The target is a Barstar (barnase inhibitor) domain-containing protein from Roseobacteraceae.

Target sequence (residues cited without a prefix): MPGHFKVYAEHRLAFLKFSGAAHIDDCFEIVSALIASPEWCSEYAIFIDNSGVTTYTGDFEDLQRFCGHLTDTGAFENPRMDVVYYAPSDLSFGIARMTQQVLGPRFPFRIHVYRDAGPALAKLGLEGTDLAKCSTFA

Starting antibody Fv (heavy chain H: and light chain L:, each numbered sequentially): VH: QVQLQESGPGLVKPSQTLSLTCSFSGFSISAPNVQVGWIRQPSGKGLEWLAHINYRGRTYYNPSLKSRLTISKDTSKNQVSLKITSVTAADTAVYFCAHSHQFLFYIDYWGQGTLVTVSS VL: DIQMTQSTSSLSASVGDRVTITCRASQSIEELLNWYQQKPGKAVKLLIYYASSLASGVPSRFSGSGSGTDYTLTISSLQQEDFATYFCQQAHLQPWTFGQGTKLEIK

Modelled complex:
Amino acid sequence: MPGHFKVYAEHRLAFLKFSGAAHIDDCFEIVSALIASPEWCSEYAIFIDNSGVTTYTGDFEDLQRFCGHLTDTGAFENPRMDVVYYAPSDLSFGIARMTQQVLGPRFPFRIHVYRDAGPALAKLGLEGTDLAKCSTFA
Amino acid sequence: QVQLQESGPGLVKPSQTLSLTCSFSGFSISAPNVQVGWIRQPSGKGLEWLAHINYRGRTYYNPSLKSRLTISKDTSKNQVSLKITSVTAADTAVYFCAHSHQFLFYIDYWGQGTLVTVSS
Amino acid sequence: DIQMTQSTSSLSASVGDRVTITCRASQSIEELLNWYQQKPGKAVKLLIYYASSLASGVPSRFSGSGSGTDYTLTISSLQQEDFATYFCQQAHLQPWTFGQGTKLEIK
Repeated sequence: MPGHFKVYAEHRLAFLKFSGAAHIDDCFEIVSALIASPEWCSEYAIFIDNSGVTTYTGDFEDLQRFCGHLTDTGAFENPRMDVVYYAPSDLSFGIARMTQQVLGPRFPFRIHVYRDAGPALAKLGLEGTDLAKCSTFA
Repeated sequence: QVQLQESGPGLVKPSQTLSLTCSFSGFSISAPNVQVGWIRQPSGKGLEWLAHINYRGRTYYNPSLKSRLTISKDTSKNQVSLKITSVTAADTAVYFCAHSHQFLFYIDYWGQGTLVTVSS
Repeated sequence: DIQMTQSTSSLSASVGDRVTITCRASQSIEELLNWYQQKPGKAVKLLIYYASSLASGVPSRFSGSGSGTDYTLTISSLQQEDFATYFCQQAHLQPWTFGQGTKLEIK
């Protein structure tokens, strides 16, 4: 499976990781599963590790459809939520930046995109944690 | 080898419709994530993005020109066309076709350009 | 629309010189800034993408830097073939917009 998540309640964090050949439908599935998880709280930050993505399919219209689904959930209304992408490759960076451009005007949360893991983890205060060691989780 | 070749009328009279075609070789305009489009440059001036069409046929237009522009593709010929209606002297420019990957946020291949002059 | 400004429209320099071309955005573009080279009668070439990444096949004498609203293209030692017009372009918001260009002339 190209994506999975884990909730770290002690860090008030949902950690999402995508690998291999990804499609926007993988994002739908993971977000739906995350929202349905009893461990997740809408106050938690989201860290998205895109470092393993090697190919991607979809387009701007698929991202607009994804935005509609997120709106319908009602789970992403917290203006203090931070969404952090770790996206080191040109492809993973471009996917994260397009997502930021599509979602940014429609939601109150903030999306941050980093090409380096250190600054990405530091944005959420996670540098030096056991979670930083688990960034290769999967 | 990736190549982009513009074809256009050279001269168009005011109020007529300008039609341009770009032929592509070395890739398919239907390959995943491909987007192709048009950029123009009036003489001695900056570049202006006009439109692009992605591999799934979705079209995107510069909002300031949208009412006059139509971009389309012919996948069997591996070609993309642009029409600009109701042309004026302000539409005199070199017209470039361009290729990008929709997630990479830069234009990686350009054609050589074709000059279109709008003159009575 | 995000306005891109290249304050210098024309620049004269000699082979071997270090040349810097600047570009300013009307709002932060978060390093989604590309540089292109245009020579008469030739296809436009991508030089730098994402502010500082060197495109494939581009000589290492070209480099890019900057953040926020202010960006630069540097040619460390100008060569005869670098005689061209240089454009910046932002990809932060649609429509994508370009600077008006800086023509580099060999003196």

Every structure and every effect on binding described here comes from computation, not from experiment.

## Variant 1

What happens with H:R58S + L:L32V + L:A91M? Predicted binding is greatly reduced. In the starting design, H:R58 forms a salt bridge with D59, L:L32 rests against R97, and the L:A91 backbone hydrogen-bonds to Q101. The variant cannot be placed reliably on the target, so its contacts offer no explanation.

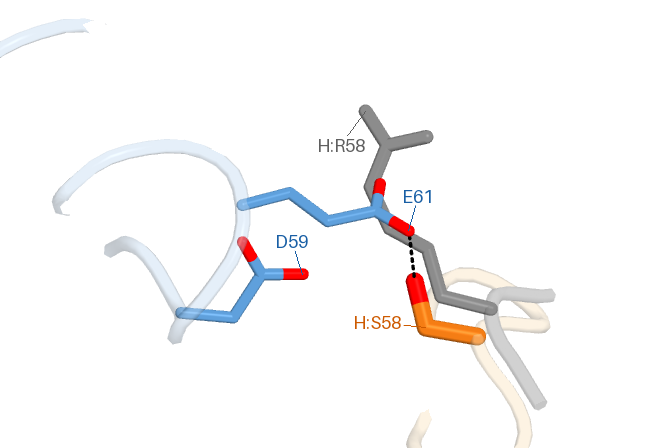
H:R58S beside D59 and E61, with the old side chain gray, the new one orange and target residues blue. Dashes in these pictures mark polar contacts in a single prediction; the description keeps to bonds found in a majority of the models.

## Variant 2

How does H:R58S + L:L32G + L:A51D fare? It ranks lower than the starting design. H:S58 trades the D59 salt bridge for a hydrogen bond to E61, L:G32 has no side chain to lay against R97, and L:D51 makes no lasting contact. Either lost interaction could contribute, but neither is tested alone.

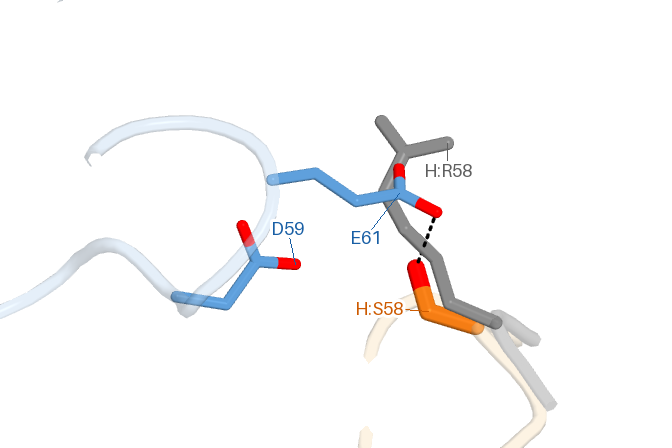
H:R58S with target residues D59 and E61.

## Variant 3

What does H:P32E + L:Q94M do? It outperforms the starting design in silico and becomes the incumbent. Where H:P32 only grazes T57, the longer, polar glutamate lies against it and forms a hydrogen bond. L:M94, like the glutamine before it, has no stable target contact here. The T57 interaction is a plausible cause, though the mutations arrive together.

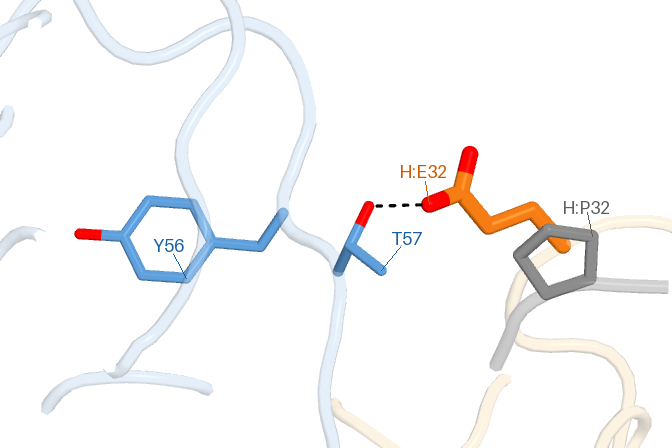
H:P32E near target residues Y56 and T57.

## Variant 4

Where does H:R56E + H:F103Y land? Far below the incumbent, and without a trustworthy modelled complex. H:R56 forms salt bridges with D59 and D62, so a glutamate there would probably be repelled. H:F103 nestles among Y56, G58, L91, I95 and M98, a largely nonpolar patch where an added hydroxyl may be costly to bury.

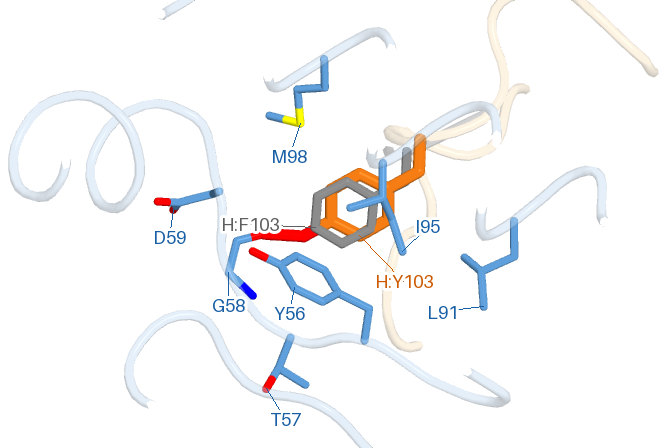
H:F103Y among target residues Y56, G58, L91, I95 and M98.

## Variant 5

What is the effect of H:F105Y + L:Y50V? The variant underperforms in silico. H:Y105 keeps the ring's contacts with G94, R97 and M98, and hydrogen-bonds to Q101 and the M98 backbone. However, L:V50 retains only F93, whereas tyrosine also reaches D90 and R115. That lost coverage may outweigh the new hydrogen bonds, which must compete with water.

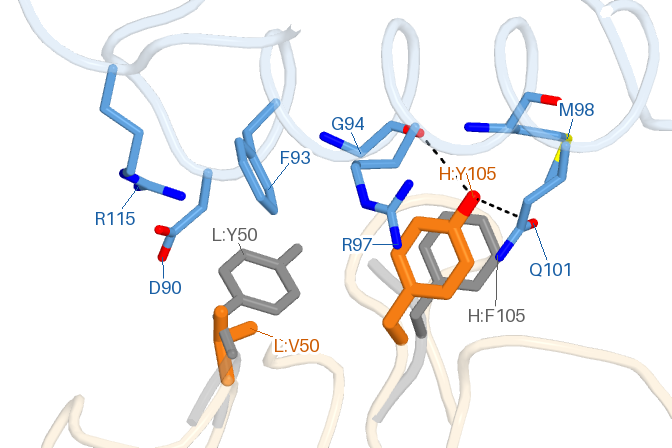
H:F105Y + L:Y50V with target residues D90, F93, R97, M98, Q101 and R115.

## Variant 6

How about H:F103H + L:A91Y? By the model, this variant is much less likely to bind, and no dependable arrangement emerges. Histidine is smaller and more polar than the phenylalanine that sits against I95 and M98. L:A91 holds Q101 through its backbone, and a bulky tyrosine might disturb that fit. Both explanations are inferences from the old contacts.

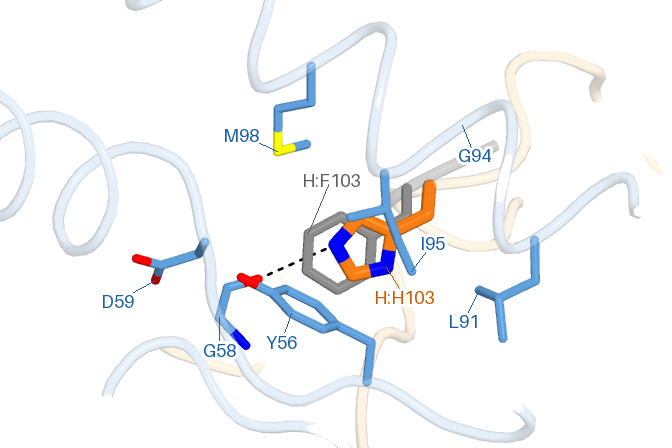
H:F103H amid target residues Y56, L91, I95 and M98.

## Variant 7

What follows from H:N33T + L:I29W + L:Y50V? Predicted binding drops sharply, and the new contacts are too uncertain to read. In the incumbent, H:N33 hydrogen-bonds to the Y56 backbone, L:I29 just brushes R97, and L:Y50 covers D90, F93 and R115. L:Y50V again accompanies a decline, though a tryptophan distorting CDR-L1 could also contribute.

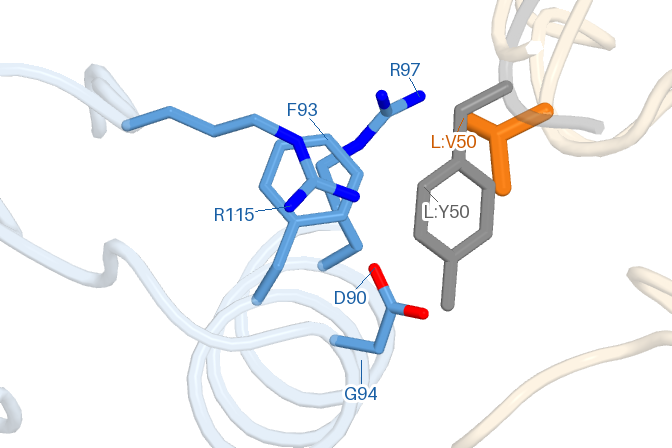
L:Y50V near target residues D90, F93 and R115.

## Variant 8

How does H:R58S + H:Y106W compare? It scores above the incumbent, and both mutations are carried forward. H:S58 gives up the D59 salt bridge but hydrogen-bonds to E61. The larger ring of H:W106 settles against D90, which tyrosine scarcely reaches, and L:Y50 gains a hydrogen bond to the D90 backbone. H:R58S also appears in variants 1 and 2, so their other mutations now look the likelier culprits.

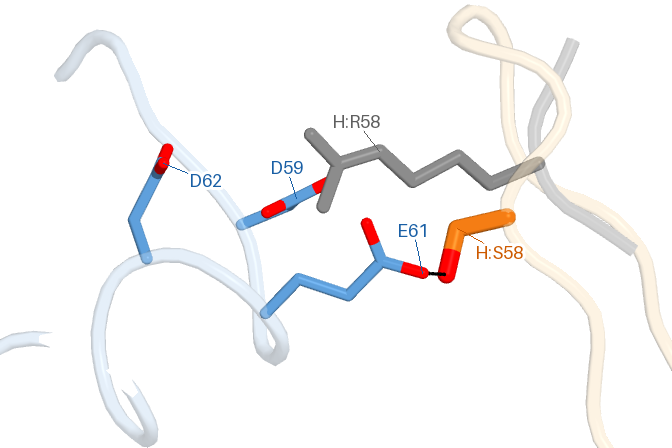
H:R58S alongside target residues D59, E61 and D62.

## Variant 9

What comes of L:E30Q + L:Y50M? Predicted binding is reduced. Neutral L:Q30 loses both the salt bridge and the backbone hydrogen bond to R97. L:M50 still meets F93 but lets go of D90. Elsewhere, H:F105 loses M98 and Q101, and L:A91 loses its bond to Q101, suggesting a looser fit along this helix.

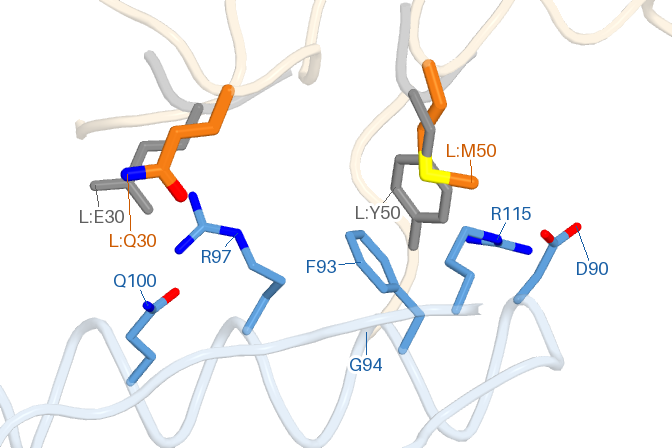
L:E30Q + L:Y50M with target residues D90, F93 and R97.

## Variant 10

Where does H:Q102E + L:L32I + L:P95R stand? It ranks higher and becomes the incumbent. H:E102 stays against D59, despite their like charges, and its hydrogen bond goes to the F60 backbone where glutamine's goes to that of G58. Nearby, H:N33 bonds to the G58 backbone, H:Y55 leans on D59 and H:Y60 meets F60.

L:I32 preserves the R97 contact, L:R95 has no persistent target partner, and L:H92 loses its backbone bond to Q101. A closer fit along G58 to F60 may explain the gain, but no single mutation can be credited.

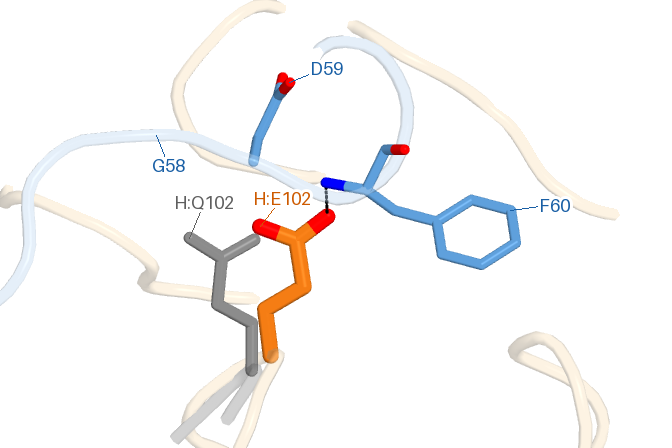
H:Q102E beside target residues G58, D59 and F60.

## Variant 11

What happens with H:R56S + H:S58H + H:F105Q? Predicted binding is essentially unchanged, so the incumbent stays. The H:R56 salt bridges to D59 and D62 disappear, but H:S56 and H:H58 both hydrogen-bond to D59. H:Q105 gives up the ring's contact with R97, remains against M98, and bonds to Q101 and the G94 backbone. These polar interactions seem to offset the losses.

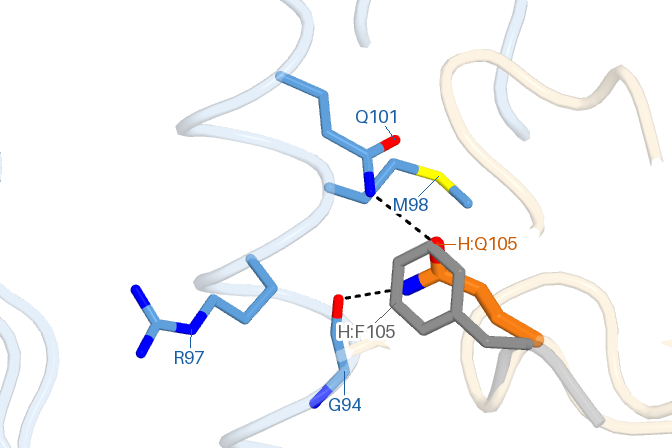
H:F105Q with target residues G94, R97, M98 and Q101.

## Variant 12

How does L:I32V + L:A91Q + L:H92Y fare? It ranks about level with the incumbent and is not kept. Each new residue does its predecessor's job: L:V32 lies against R97, L:Q91 bonds to Q101, and L:Y92 rests on Q101. The L:Q91 bond uses the backbone, which may be why it survives this change of side chain.

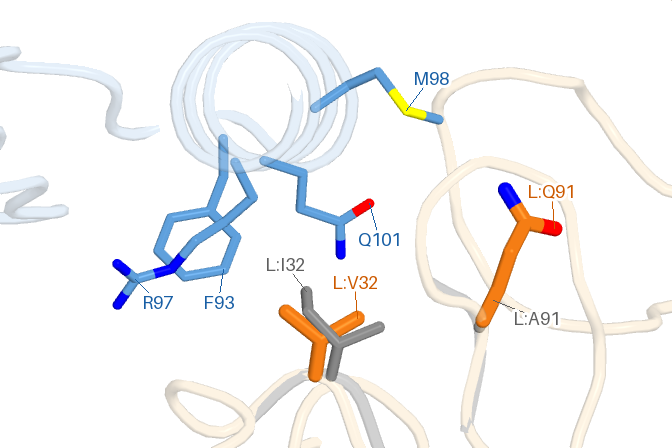
L:I32V + L:A91Q near target residues F93, R97, M98 and Q101.

## Variant 13

What does H:E102D + L:I32L do? It scores about the same, leaving the incumbent in place. The shorter aspartate stays near the negative charge of D59 but loses its packing there and its bond to F60. L:L32 still touches R97. Hydrogen bonds gained from H:E32 to T57 and from H:Y55 to the G58 backbone may compensate.

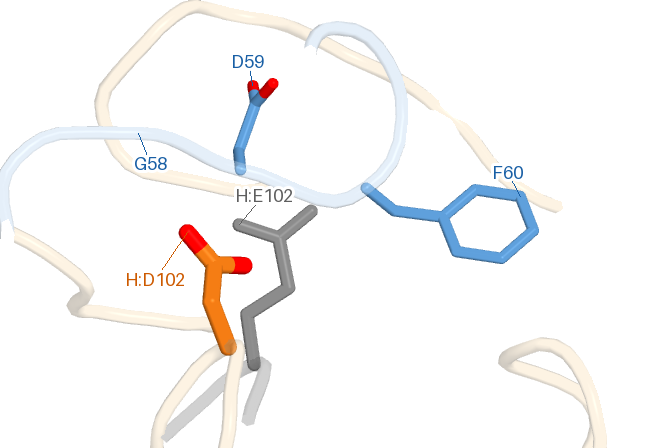
H:E102D beside target residues G58, D59 and F60.

## Variant 14

What if H:Y55F + L:Y49F removes two hydroxyl groups? Predicted binding holds roughly steady, and the incumbent is retained. H:F55 still lies against D59, and the framework residue L:F49 against D90, although the hydrogen bond to D90 is gone. The rings appear to supply most of what these positions contribute.

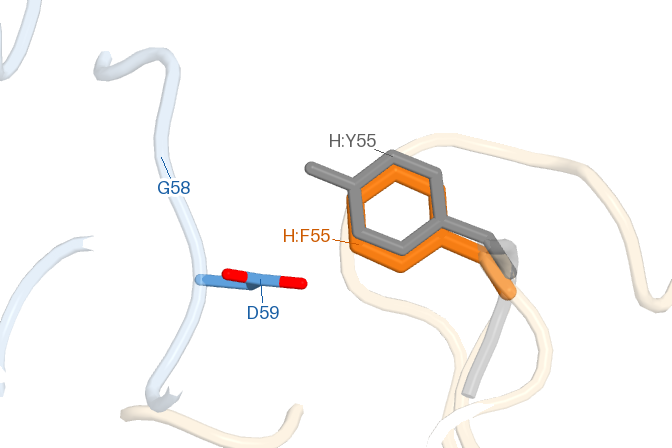
H:Y55F next to target residues G58 and D59.

## Variant 15

How does H:Y55R + L:I32W + L:S53D compare? It underperforms in silico by a wide margin. H:R55 loses the ring's contact with D59, despite its complementary charge. L:D53 forms a salt bridge with R115, which serine only skims, but brings negative charge close to D90. L:W32 still contacts R97, while H:F105 and L:E30 no longer pack there and H:F105 also loses Q101. The tryptophan may be crowding out its neighbours.

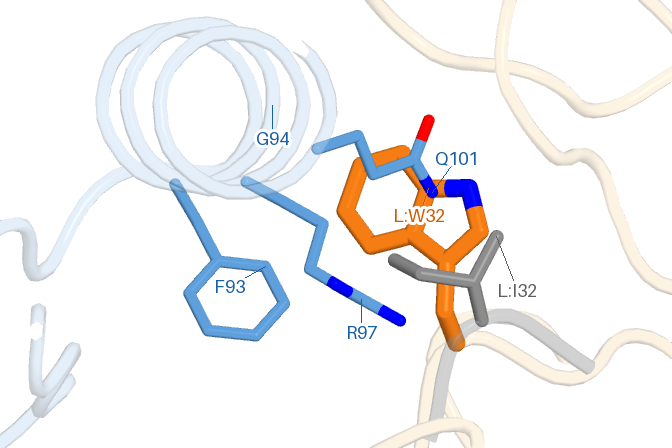
L:I32W among target residues F93, G94, R97 and Q101.

## What this target wants

The best design is variant 10, which ranks far above the start and carries H:P32E + H:R58S + H:Q102E + H:Y106W + L:L32I + L:Q94M + L:P95R. Its interface is predicted with confidence.

Final sequence: VH: QVQLQESGPGLVKPSQTLSLTCSFSGFSISAENVQVGWIRQPSGKGLEWLAHINYRGSTYYNPSLKSRLTISKDTSKNQVSLKITSVTAADTAVYFCAHSHEFLFWIDYWGQGTLVTVSS VL: DIQMTQSTSSLSASVGDRVTITCRASQSIEEILNWYQQKPGKAVKLLIYYASSLASGVPSRFSGSGSGTDYTLTISSLQQEDFATYFCQQAHLMRWTFGQGTKLEIK

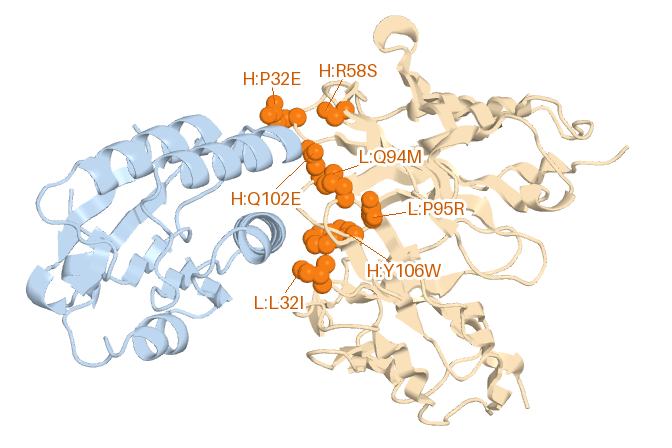
The whole final complex, with the target pale blue, the binder pale orange and side chains that differ from the start as orange spheres.

Along Y56 to D62, the predictions favor hydrogen bonding and close fit over simple charge matching. H:N33 and H:E102 bond to the target backbone, H:N54 and H:R56 engage D59, H:S58 meets E61, and H:E32 rests on T57. Either tyrosine or phenylalanine suits H:55, while H:Y60, L:L93 and L:M94 gather around F60.

Along the D90 to V102 helix, they favor phenylalanine at H:103 against I95 and M98, large aromatics at H:106 and L:50 over D90, and glutamate at L:30 paired with R97. A medium-sized aliphatic residue suits L:32, and the L:91 backbone holds Q101. H:105 accepts phenylalanine or, in the combination tried, glutamine.

The predictions argue against a negative charge at H:56, arginine at H:55, polar rings at H:103, glycine or tryptophan at L:32, methionine or tyrosine at L:91, and losing the L:Y50 ring or the L:E30 charge. Each preference is inferred from mutations made in combination.